# Mutating an antibody Fv against a DUF4314 domain

The target was a DUF4314 domain-containing protein from Bacillota. Its site was mostly a face of β-strands, bordered by loops and a helix, with exposed hydrophobic side chains among polar and acidic ones. Every structure and effect on binding described here came from computation, and none was measured.

Target sequence: MIDEVTAGAKVKLREKISDSVPVGSIATVLYIDDLDNVFIEWVSNGRLTSFSKKNFKSLFDMAG

Starting Fv: VH: EVQLVQSGGGLVQPGRSLRLSCTASGFTFSDYEMSWVRQAPGKGLEWVGFIRIKVFSYTTEYAASVKGRFTISRDDSKSIAYLQMNSLKTEDTAVYYCTRKRPSRDYWGQGTLVTVSS VL: DVVMTQSPLSLPVTPGEPASISCRSSQSHVTFDDIYVLDWYLQKPGQSPQLLIYLASNRFSGVPDRFSGSGSGTDFTLKISRVEAEDVGVYYCMQLDVNFRYTFGPGTKVDIK

Structure prediction before any mutation:
């Protein structure tokens, strides 16, 4: 389940969240903080984006 | 408890090198990115760079002011972060802090003075 | 390159009165859920910086309730509801940007008038 991810896990975006990030985009989980916020790095451009745990679970699937 | 104990500072001439060390205890060092931040006398804080953990191949990033001259490394078996400073300039004179930066888990070493002067 | 500004740069205060410090970034952190890596630090005279507020609005462990943070996008505020003598020092905001670079604001010196 996506809610058991750790640093280094690959995840895949299953819903559109912006015009610049296509569905199916791959990201790497950087860390999960003490508030359960999930920080990711997009493989395509190396840029940081953050999500609440709830929305991370709804928007991403495991890619591995 | 968490500690970051720094060493290696001092007075050096321009063009010389120094290596700063930051010894960690009280936490699993290998799980955390480590940063260096400096503060010139009477000035504000300036981020110097960081080093990622092993799962990200220990990649590093640097501020433009030091890139190509400074190298950050780590030894996870000894829980030590290093800042290698080459081709030092007078404008590198500062107190250097090693830091563990993560939301809610921030911690700073005591600082190490580096003075670059003829 | 991200530029951080703070206002005011010098803030003389009377103990017991409120204080407010603004921080503005030239670049917003990219977030889906309004999770801004925008932290506030206090550096007391002769000491290392210490974290007060992380992720814009969360008090760090042991930080008194008189400190609060707010804001979104590029504009953030630190408030002290009742300034105490021990609150003297330089306050810095800091942002982690999308390229994993930390940038500090120039600092706001808070001192007793």
């Amino acid at each position: 389940m996506i809610d058991e991810v750790t640093a280094g896990a690959k995840v895949k975006l299953r819903e559109k969240i912006s015009d610049s990030v296509p569905v199916g985009s791959i990201a790497t989980v950087l860390y999960i903080d003490d508030l359960d916020n999930v920080f990711i790095e997009w493989v395509s451009n190396g840029r940081l984006t953050s999500f609440s745990k709830k929305n991370f679970k709804s928007l991403f699937d495991m890619a591995g | 408890e968490v500690q970051l104990v720094q060493s290696g500072g001092g007075l050096v001439q321009p063009g010389r090198s120094l290596r700063l060390s930051c010894t960690a205890s009280g936490f699993t060092f290998s799980d955390y990115e480590m940063s260096w931040v400096r503060q010139a006398p009477g000035k504000g804080l300036e981020w110097v760079g960081f080093i990622r953990i092993k799962v990200f191949s220990y990649t590093t990033e640097y501020a433009a002011s030091v890139k190509g001259r400074f190298t950050i490394s780590r030894d996870d078996s000894k829980s030590i972060a290093y800042l290698q400073m080459n081709s030092l300039k007078t404008e590198d004179t500062a107190v250097y802090y090693c830091t563990r930066k993560r939301p809610s888990r921030d911690y700073w070493g005591q600082g190490t003075l580096v003075t670059v002067s003829s | 390159d991200v530029v951080m500004t703070q206002s005011p740069l010098s803030l003389p205060v009377t103990p017991g009165e409120p204080a407010s410090i603004s921080c503005r970034s030239s670049q917003s952190h990219v977030t889906f859920d309004d999770i801004y890596v925008l932290d506030w630090y206090l550096q007391k005279p002769g000491q290392s910086p210490q974290l007060l507020i992380y992720l814009a609005s969360n008090r760090f462990s042991g930080v008194p309730d008189r400190f609060s943070g707010s804001g979104s996008g590029t504009d953030f505020t630190l408030k002290i509801s009742r300034v105490e003598a021990e609150d003297v020092g330089v306050y810095y905001c800091m942002q982690l940007d999308v390229n994993f670079r930390y940038t500090f604001g120039p600092g706001t010196k808070v001192d007793i008038k």

Numbering runs sequentially along each chain. Antibody residues are marked VH or VL, and unmarked residues belong to the target.

In the starting model, CDR-L1 followed the Ser50 strand and reached Ile17, Asn55 and Leu59. CDR-L3 lay along Arg47 and Leu48, CDR-H2 met Leu30 and Glu41, and CDR-H3 covered Tyr31 and Asp34. Each design was compared with the baseline, the best design up to that point, beginning with this Fv.

## The VH loops and neighbouring VL sites

The first design combined VH F56W with VL D33S and N58Q, and predicted affinity fell sharply. VH Phe56 had rested against Gly8 and Leu30, VL Asp33 had hydrogen-bonded to Ser52 and Asn55, and VL Asn58 had only grazed Leu35. The mutant could not be placed reliably, so its contacts were unknown. Serine may have been too short to replace the aspartate, or tryptophan too bulky for its spot.

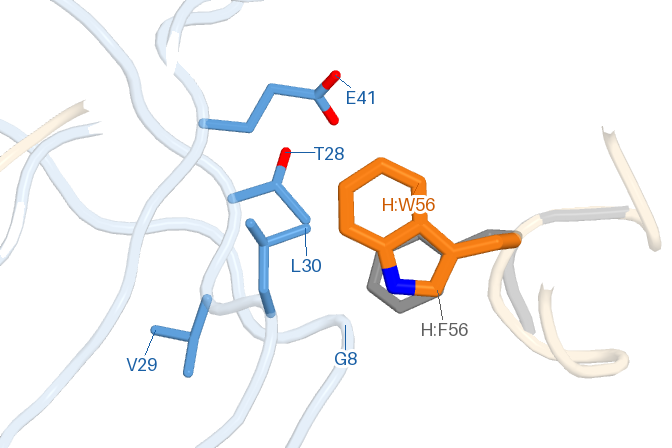
VH F56W overlaid on the earlier pose near Gly8, Leu30 and Glu41, with the old side chain gray, the new one orange and target residues blue. Only one of the repeated predictions is pictured each time, with dashes for its possible hydrogen bonds; the description keeps to bonds found in a majority of the models.

VH R102S with R105P gave a predicted loss. VH Arg102 had lain against Tyr31, which the serine hardly reached, and proline gave up the salt bridge from VH Arg105 to Asp34. VH Ser104 also lost Asp34, although VH Glu33 gained a hydrogen bond to Tyr31. Lost coverage or a proline-constrained loop could each have been responsible.

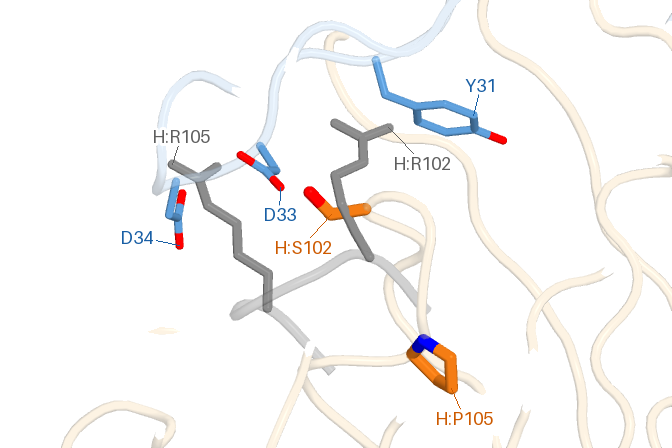
VH R102S and R105P beside Tyr31, Asp33 and Asp34.

Predicted binding was greatly reduced by VH R52S, R102S and S104R together. The original residues had supplied a salt bridge to Glu41, contact with Tyr31 and a hydrogen bond to Asp34, respectively. An arginine near the acidic loop was chemically plausible, but no dependable model of the complex emerged to show whether it fitted.

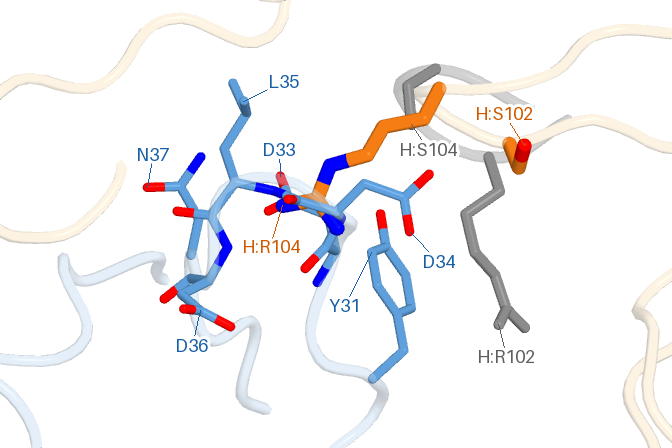
VH S104R and R102S overlaid on the earlier pose near Tyr31, Asp33 and Asp34.

Pairing VH F56L with VL I35K produced a large predicted loss. The leucine kept Leu30 but no longer reached Gly8, which VH Val55 picked up. VL Ile35 had nestled against Asn37, Ser50 and Phe51, whereas lysine found no stable partner. A flexible, charged side chain probably suited that niche poorly, though the mutations were not tested separately.

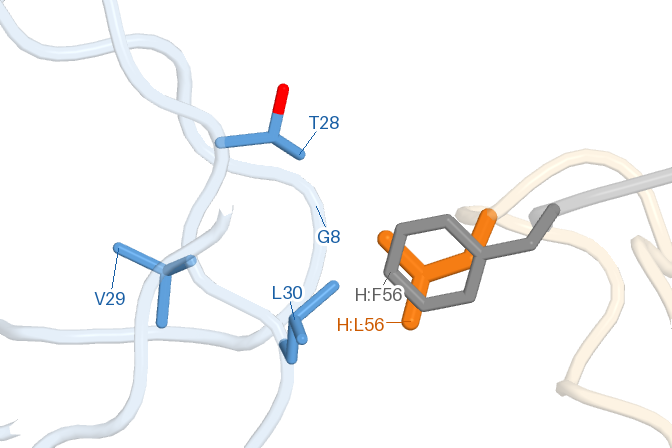
VH F56L near Gly8, Val29 and Leu30.

With VH S104P, VL V98Y and VL F100R, predicted affinity fell. Proline still touched Asp34 but lacked the serine's hydrogen bond, and neighbouring VH Pro103 lost Tyr31 and Asp33. VL Tyr98 preserved the valine's contacts with Arg47 and Leu48. VL Arg100 kept the phenylalanine's contacts with Leu30 and Leu48, yet lost Glu41 despite their opposite charges. The baseline remained the starting Fv.

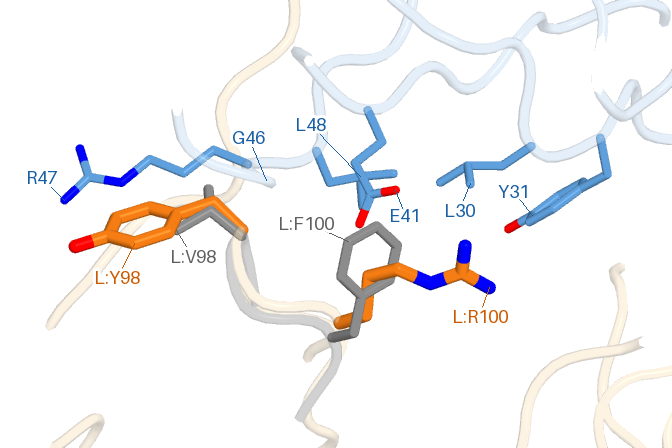
VL F100R and V98Y among Leu30, Glu41, Arg47 and Leu48.

## CDR-L1 and the strand face

VL F32Y with V98Q improved predicted binding, and both mutations entered the baseline. Like phenylalanine, VL Tyr32 sat among Ile17, Phe51, Asn55 and Leu59, with its backbone bonded to Ser50. VL Gln98 retained the contact with Arg47 and the backbone bond to Leu48. These unchanged contacts did not explain the gain.

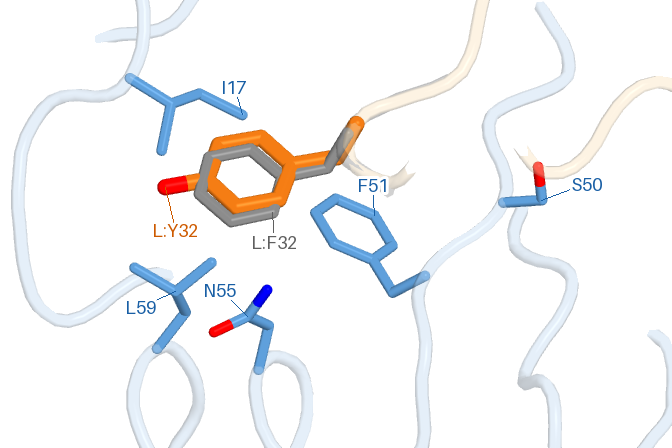
VL F32Y among Ile17, Ser50, Phe51, Asn55 and Leu59.

A predicted loss followed VL V37T, Y54S and N58Q. Threonine still met Phe39, but put a hydroxyl where valine had offered a methyl group, perhaps a poorer match for the ring. The serine lost the tyrosine's marginal contact with Leu35, while the glutamine engaged Leu35 more fully. The hydrogen bond from VH Ser104 to Asp34 also disappeared.

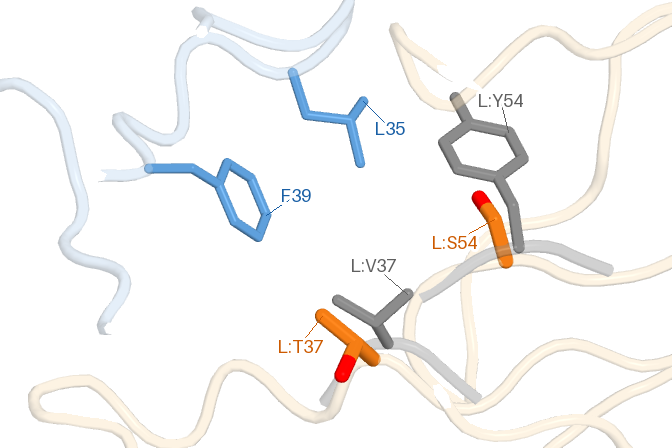
VL V37T and Y54S near Leu35 and Phe39.

VL V37P alone also lowered predicted affinity. Proline maintained the Phe39 contact, and VL His29 and VL Val30 even gained hydrogen bonds to Ser50, but VL Phe100 lost Glu41. Proline's restricted backbone may have strained the loop enough to outweigh the added bonds.

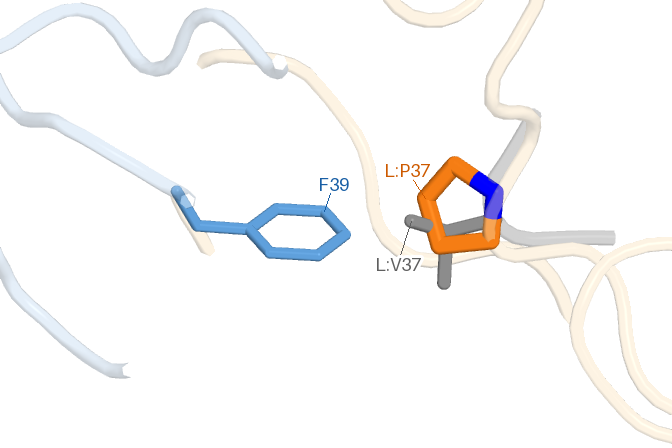
VL V37P beside Phe39.

The design carrying VL H29N, I35L and Q98Y showed a steep drop in predicted affinity. VL His29 had leaned on Leu48, and the smaller asparagine made no lasting contact. VL Leu35 kept the isoleucine's neighbours, Asn37 and Ser50 through Ser52, but lost a backbone hydrogen bond to Ser50. VL Tyr98 matched the glutamine's contacts, which pointed tentatively to the CDR-L1 mutations.

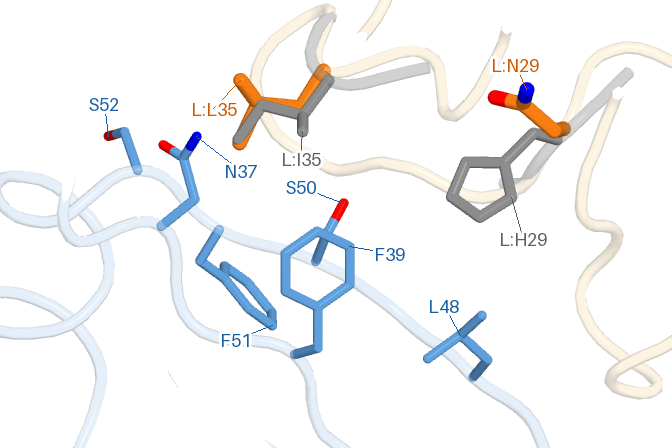
VL I35L and H29N near Asn37, Leu48, Ser50 and Phe51.

VL Y32I, D33L and F100W together greatly reduced predicted binding. VL Ile32 touched Ile17 and Thr49, abandoning Phe51, Asn55, Leu59 and the backbone bond to Ser50. VL Leu33 stayed near Phe51 and Asn55, but its hydrocarbon side chain could not replace the aspartate's hydrogen bonds. VL Trp100 added bonds to Glu41 and the Gly46 backbone; any benefit was apparently outweighed by the losses in CDR-L1.

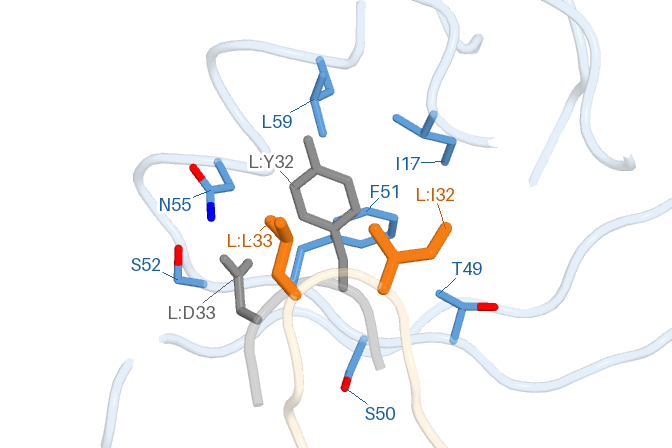
VL Y32I and D33L near Ile17, Phe51, Ser52, Asn55 and Leu59.

Another large predicted loss came with VL V30K, D33G and L96W. VL Val30 had skimmed Leu48 through Ser50, and VL Leu96 had contacted Leu48. Glycine removed the carboxylate that served Ser52 and Asn55, and the larger lysine and tryptophan may have crowded the strand. The binding geometry was too uncertain to check either idea.

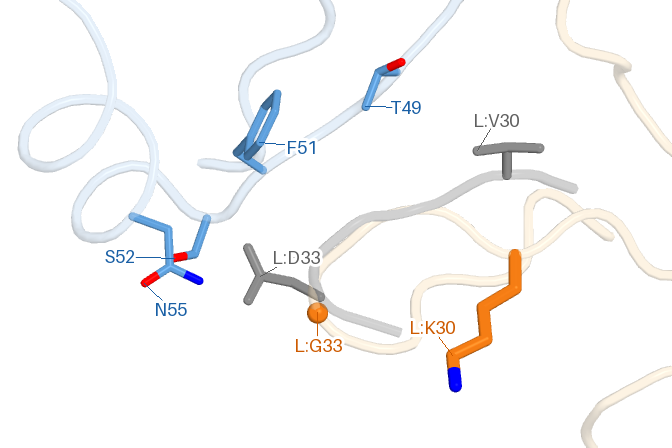
VL D33G and V30K near Thr49, Phe51, Ser52 and Asn55.

## VL contacts around Leu35, Phe39 and Leu48

Predicted binding was essentially unchanged by VL V37L, which was not kept. Leucine retained Phe39 and also reached Leu48, while VL Tyr54 settled against Leu35. The position seemed to accept a larger aliphatic side chain without rewarding it.

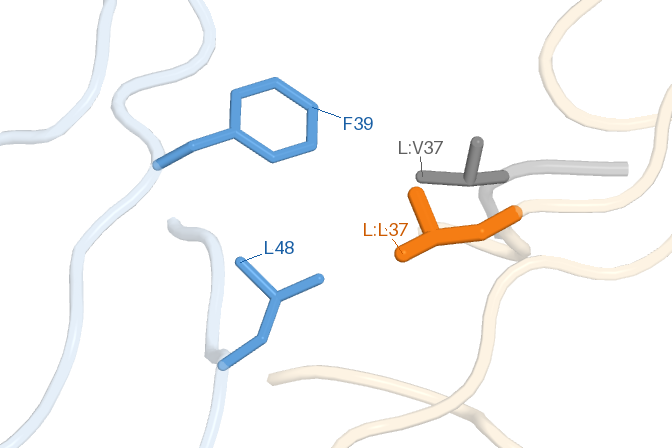
VL V37L beside Phe39 and Leu48.

VL Q98Y by itself left predicted affinity about level, so the baseline kept glutamine. Both residues touched Arg47 and made a backbone bond to Leu48, an interaction that needs no particular side chain. This suggested that the earlier losses in designs containing VL Tyr98 arose from their other mutations.

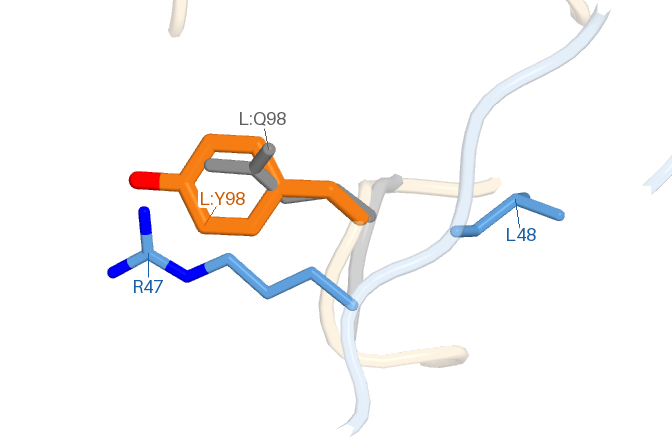
VL Q98Y beside Arg47 and Leu48.

When VL T31L was combined with Y54I, predicted affinity fell steeply. VL Thr31 had hydrogen-bonded to Ser50, whereas VL Tyr54 had only brushed Leu35. No trustworthy placement was obtained for the mutant. Removing the threonine hydroxyl was a plausible cause, although altering the framework tyrosine could also have mattered.

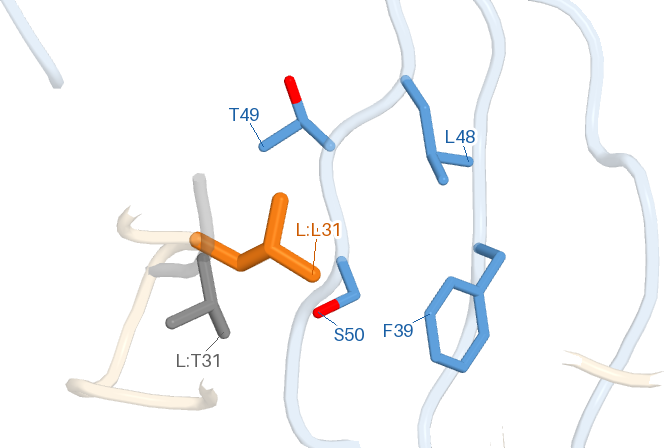
VL T31L near Phe39, Leu48, Thr49 and Ser50.

VL L55I made no appreciable difference to predicted binding and was not carried forward. Both isomers sat at the fringe of Asp33, Leu35, Asn37 and Phe39, probably too loosely for their branching to matter. VL Tyr54 again gained contact with Leu35.

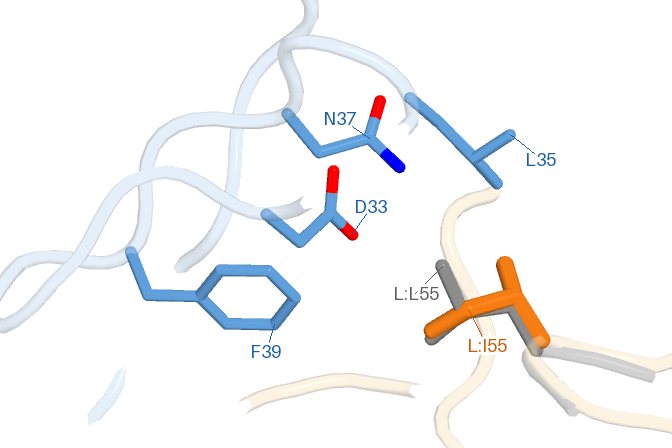
VL L55I near Asp33, Leu35, Asn37 and Phe39.

## CDR-H3 and the surface from Tyr31 to Arg47

Predicted affinity rose with VH R105L, which joined the baseline. The arginine's salt bridge to Asp34 vanished, and leucine had no consistent target contact. The VH Arg52 salt bridge to Glu41 and the VH Ser104 bond to Asp34 were lost too. Meanwhile, VH Glu33 and VH Lys101 gained hydrogen bonds to Tyr31, suggesting an indirect benefit from repositioning. The VH Glu33 bond was probably insufficient alone, since it had also appeared in the predicted loss with VH R102S and R105P.

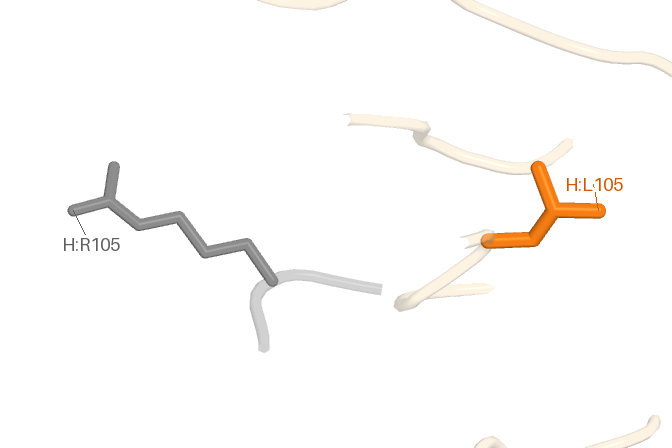
VH R105L, with the old binder overlaid on the new pose and no target residue close enough to draw.

VH K101A with VL Y32F and N99Y brought a further predicted gain and became the baseline. Alanine gave up the lysine's bond to Tyr31, while VH Arg102 gained one to the Ile32 backbone. The restored VL Phe32 kept the tyrosine's neighbours and recovered the backbone bond to Ser50, which the preceding baseline had lacked. VL Asn99 had scarcely reached Arg47, but the longer tyrosine lay against it and hydrogen-bonded to it, as VL Gln98 lost its own bond there. VL His29 also gained a bond to Ser50. An aromatic ring suits arginine's flat, charged end, but no mutation could be credited individually.

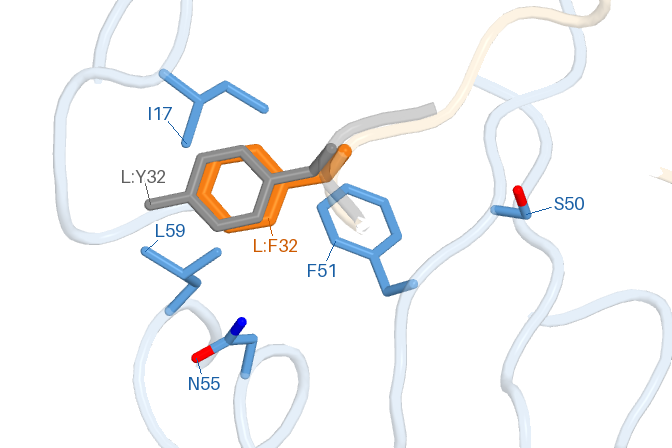
VL Y32F among Ile17, Ser50, Phe51, Asn55 and Leu59.

## The resulting interface

That design was the best overall, differing from the start by VH K101A and R105L and VL V98Q and N99Y. Its interface was modelled with confidence, and its predicted affinity was far above that of the starting Fv.

Final Fv: VH: EVQLVQSGGGLVQPGRSLRLSCTASGFTFSDYEMSWVRQAPGKGLEWVGFIRIKVFSYTTEYAASVKGRFTISRDDSKSIAYLQMNSLKTEDTAVYYCTRARPSLDYWGQGTLVTVSS VL: DVVMTQSPLSLPVTPGEPASISCRSSQSHVTFDDIYVLDWYLQKPGQSPQLLIYLASNRFSGVPDRFSGSGSGTDFTLKISRVEAEDVGVYYCMQLDQYFRYTFGPGTKVDIK

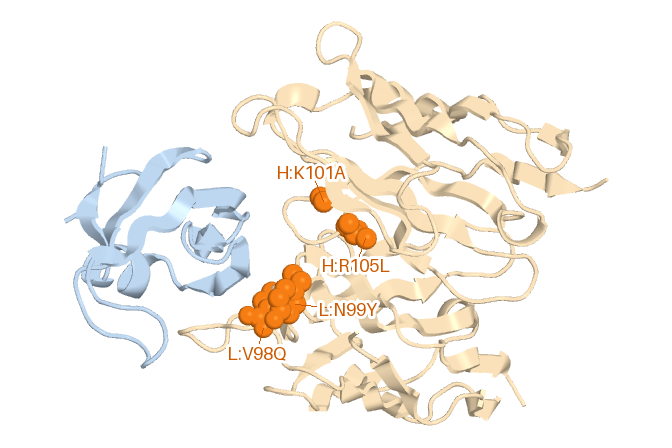
The whole final complex, with the target pale blue, the Fv pale orange and side chains that differ from the start as orange spheres.

The predictions favored an intact CDR-L1 along Ser50 through Ser52. That meant VL His29 against Leu48, the VL Thr31 hydroxyl at Ser50, and an aromatic residue at VL 32 among Ile17, Phe51, Asn55 and Leu59. VL Asp33 supplied hydrogen bonds to Ser52 and Asn55, with VL Ile35 beside Asn37 and Ser50. Designs that stripped these features had large predicted losses, though always with several mutations at once.

Across the strands, the favored designs placed valine or leucine at VL 37 against Phe39, and phenylalanines at VH 56 and VL 100 against Leu30. Arg47 was met by VL Tyr99 and a tolerant VL 98, whose backbone paired with Leu48. Tyr31 was held by VH Glu33, VH Arg102 and VH Pro103, with that arginine also forming a salt bridge to Asp34 in the final model.

The predictions argued against proline at VL 37 and, less directly, against new prolines in CDR-H3, lysine at VL 35 or shortening VH Arg102. They did not require every salt bridge: leucine was preferred to arginine at VH 105. What they favored most consistently was hydrophobic coverage of the strand face, together with preserved hydrogen bonds along the Leu48 to Ser52 stretch.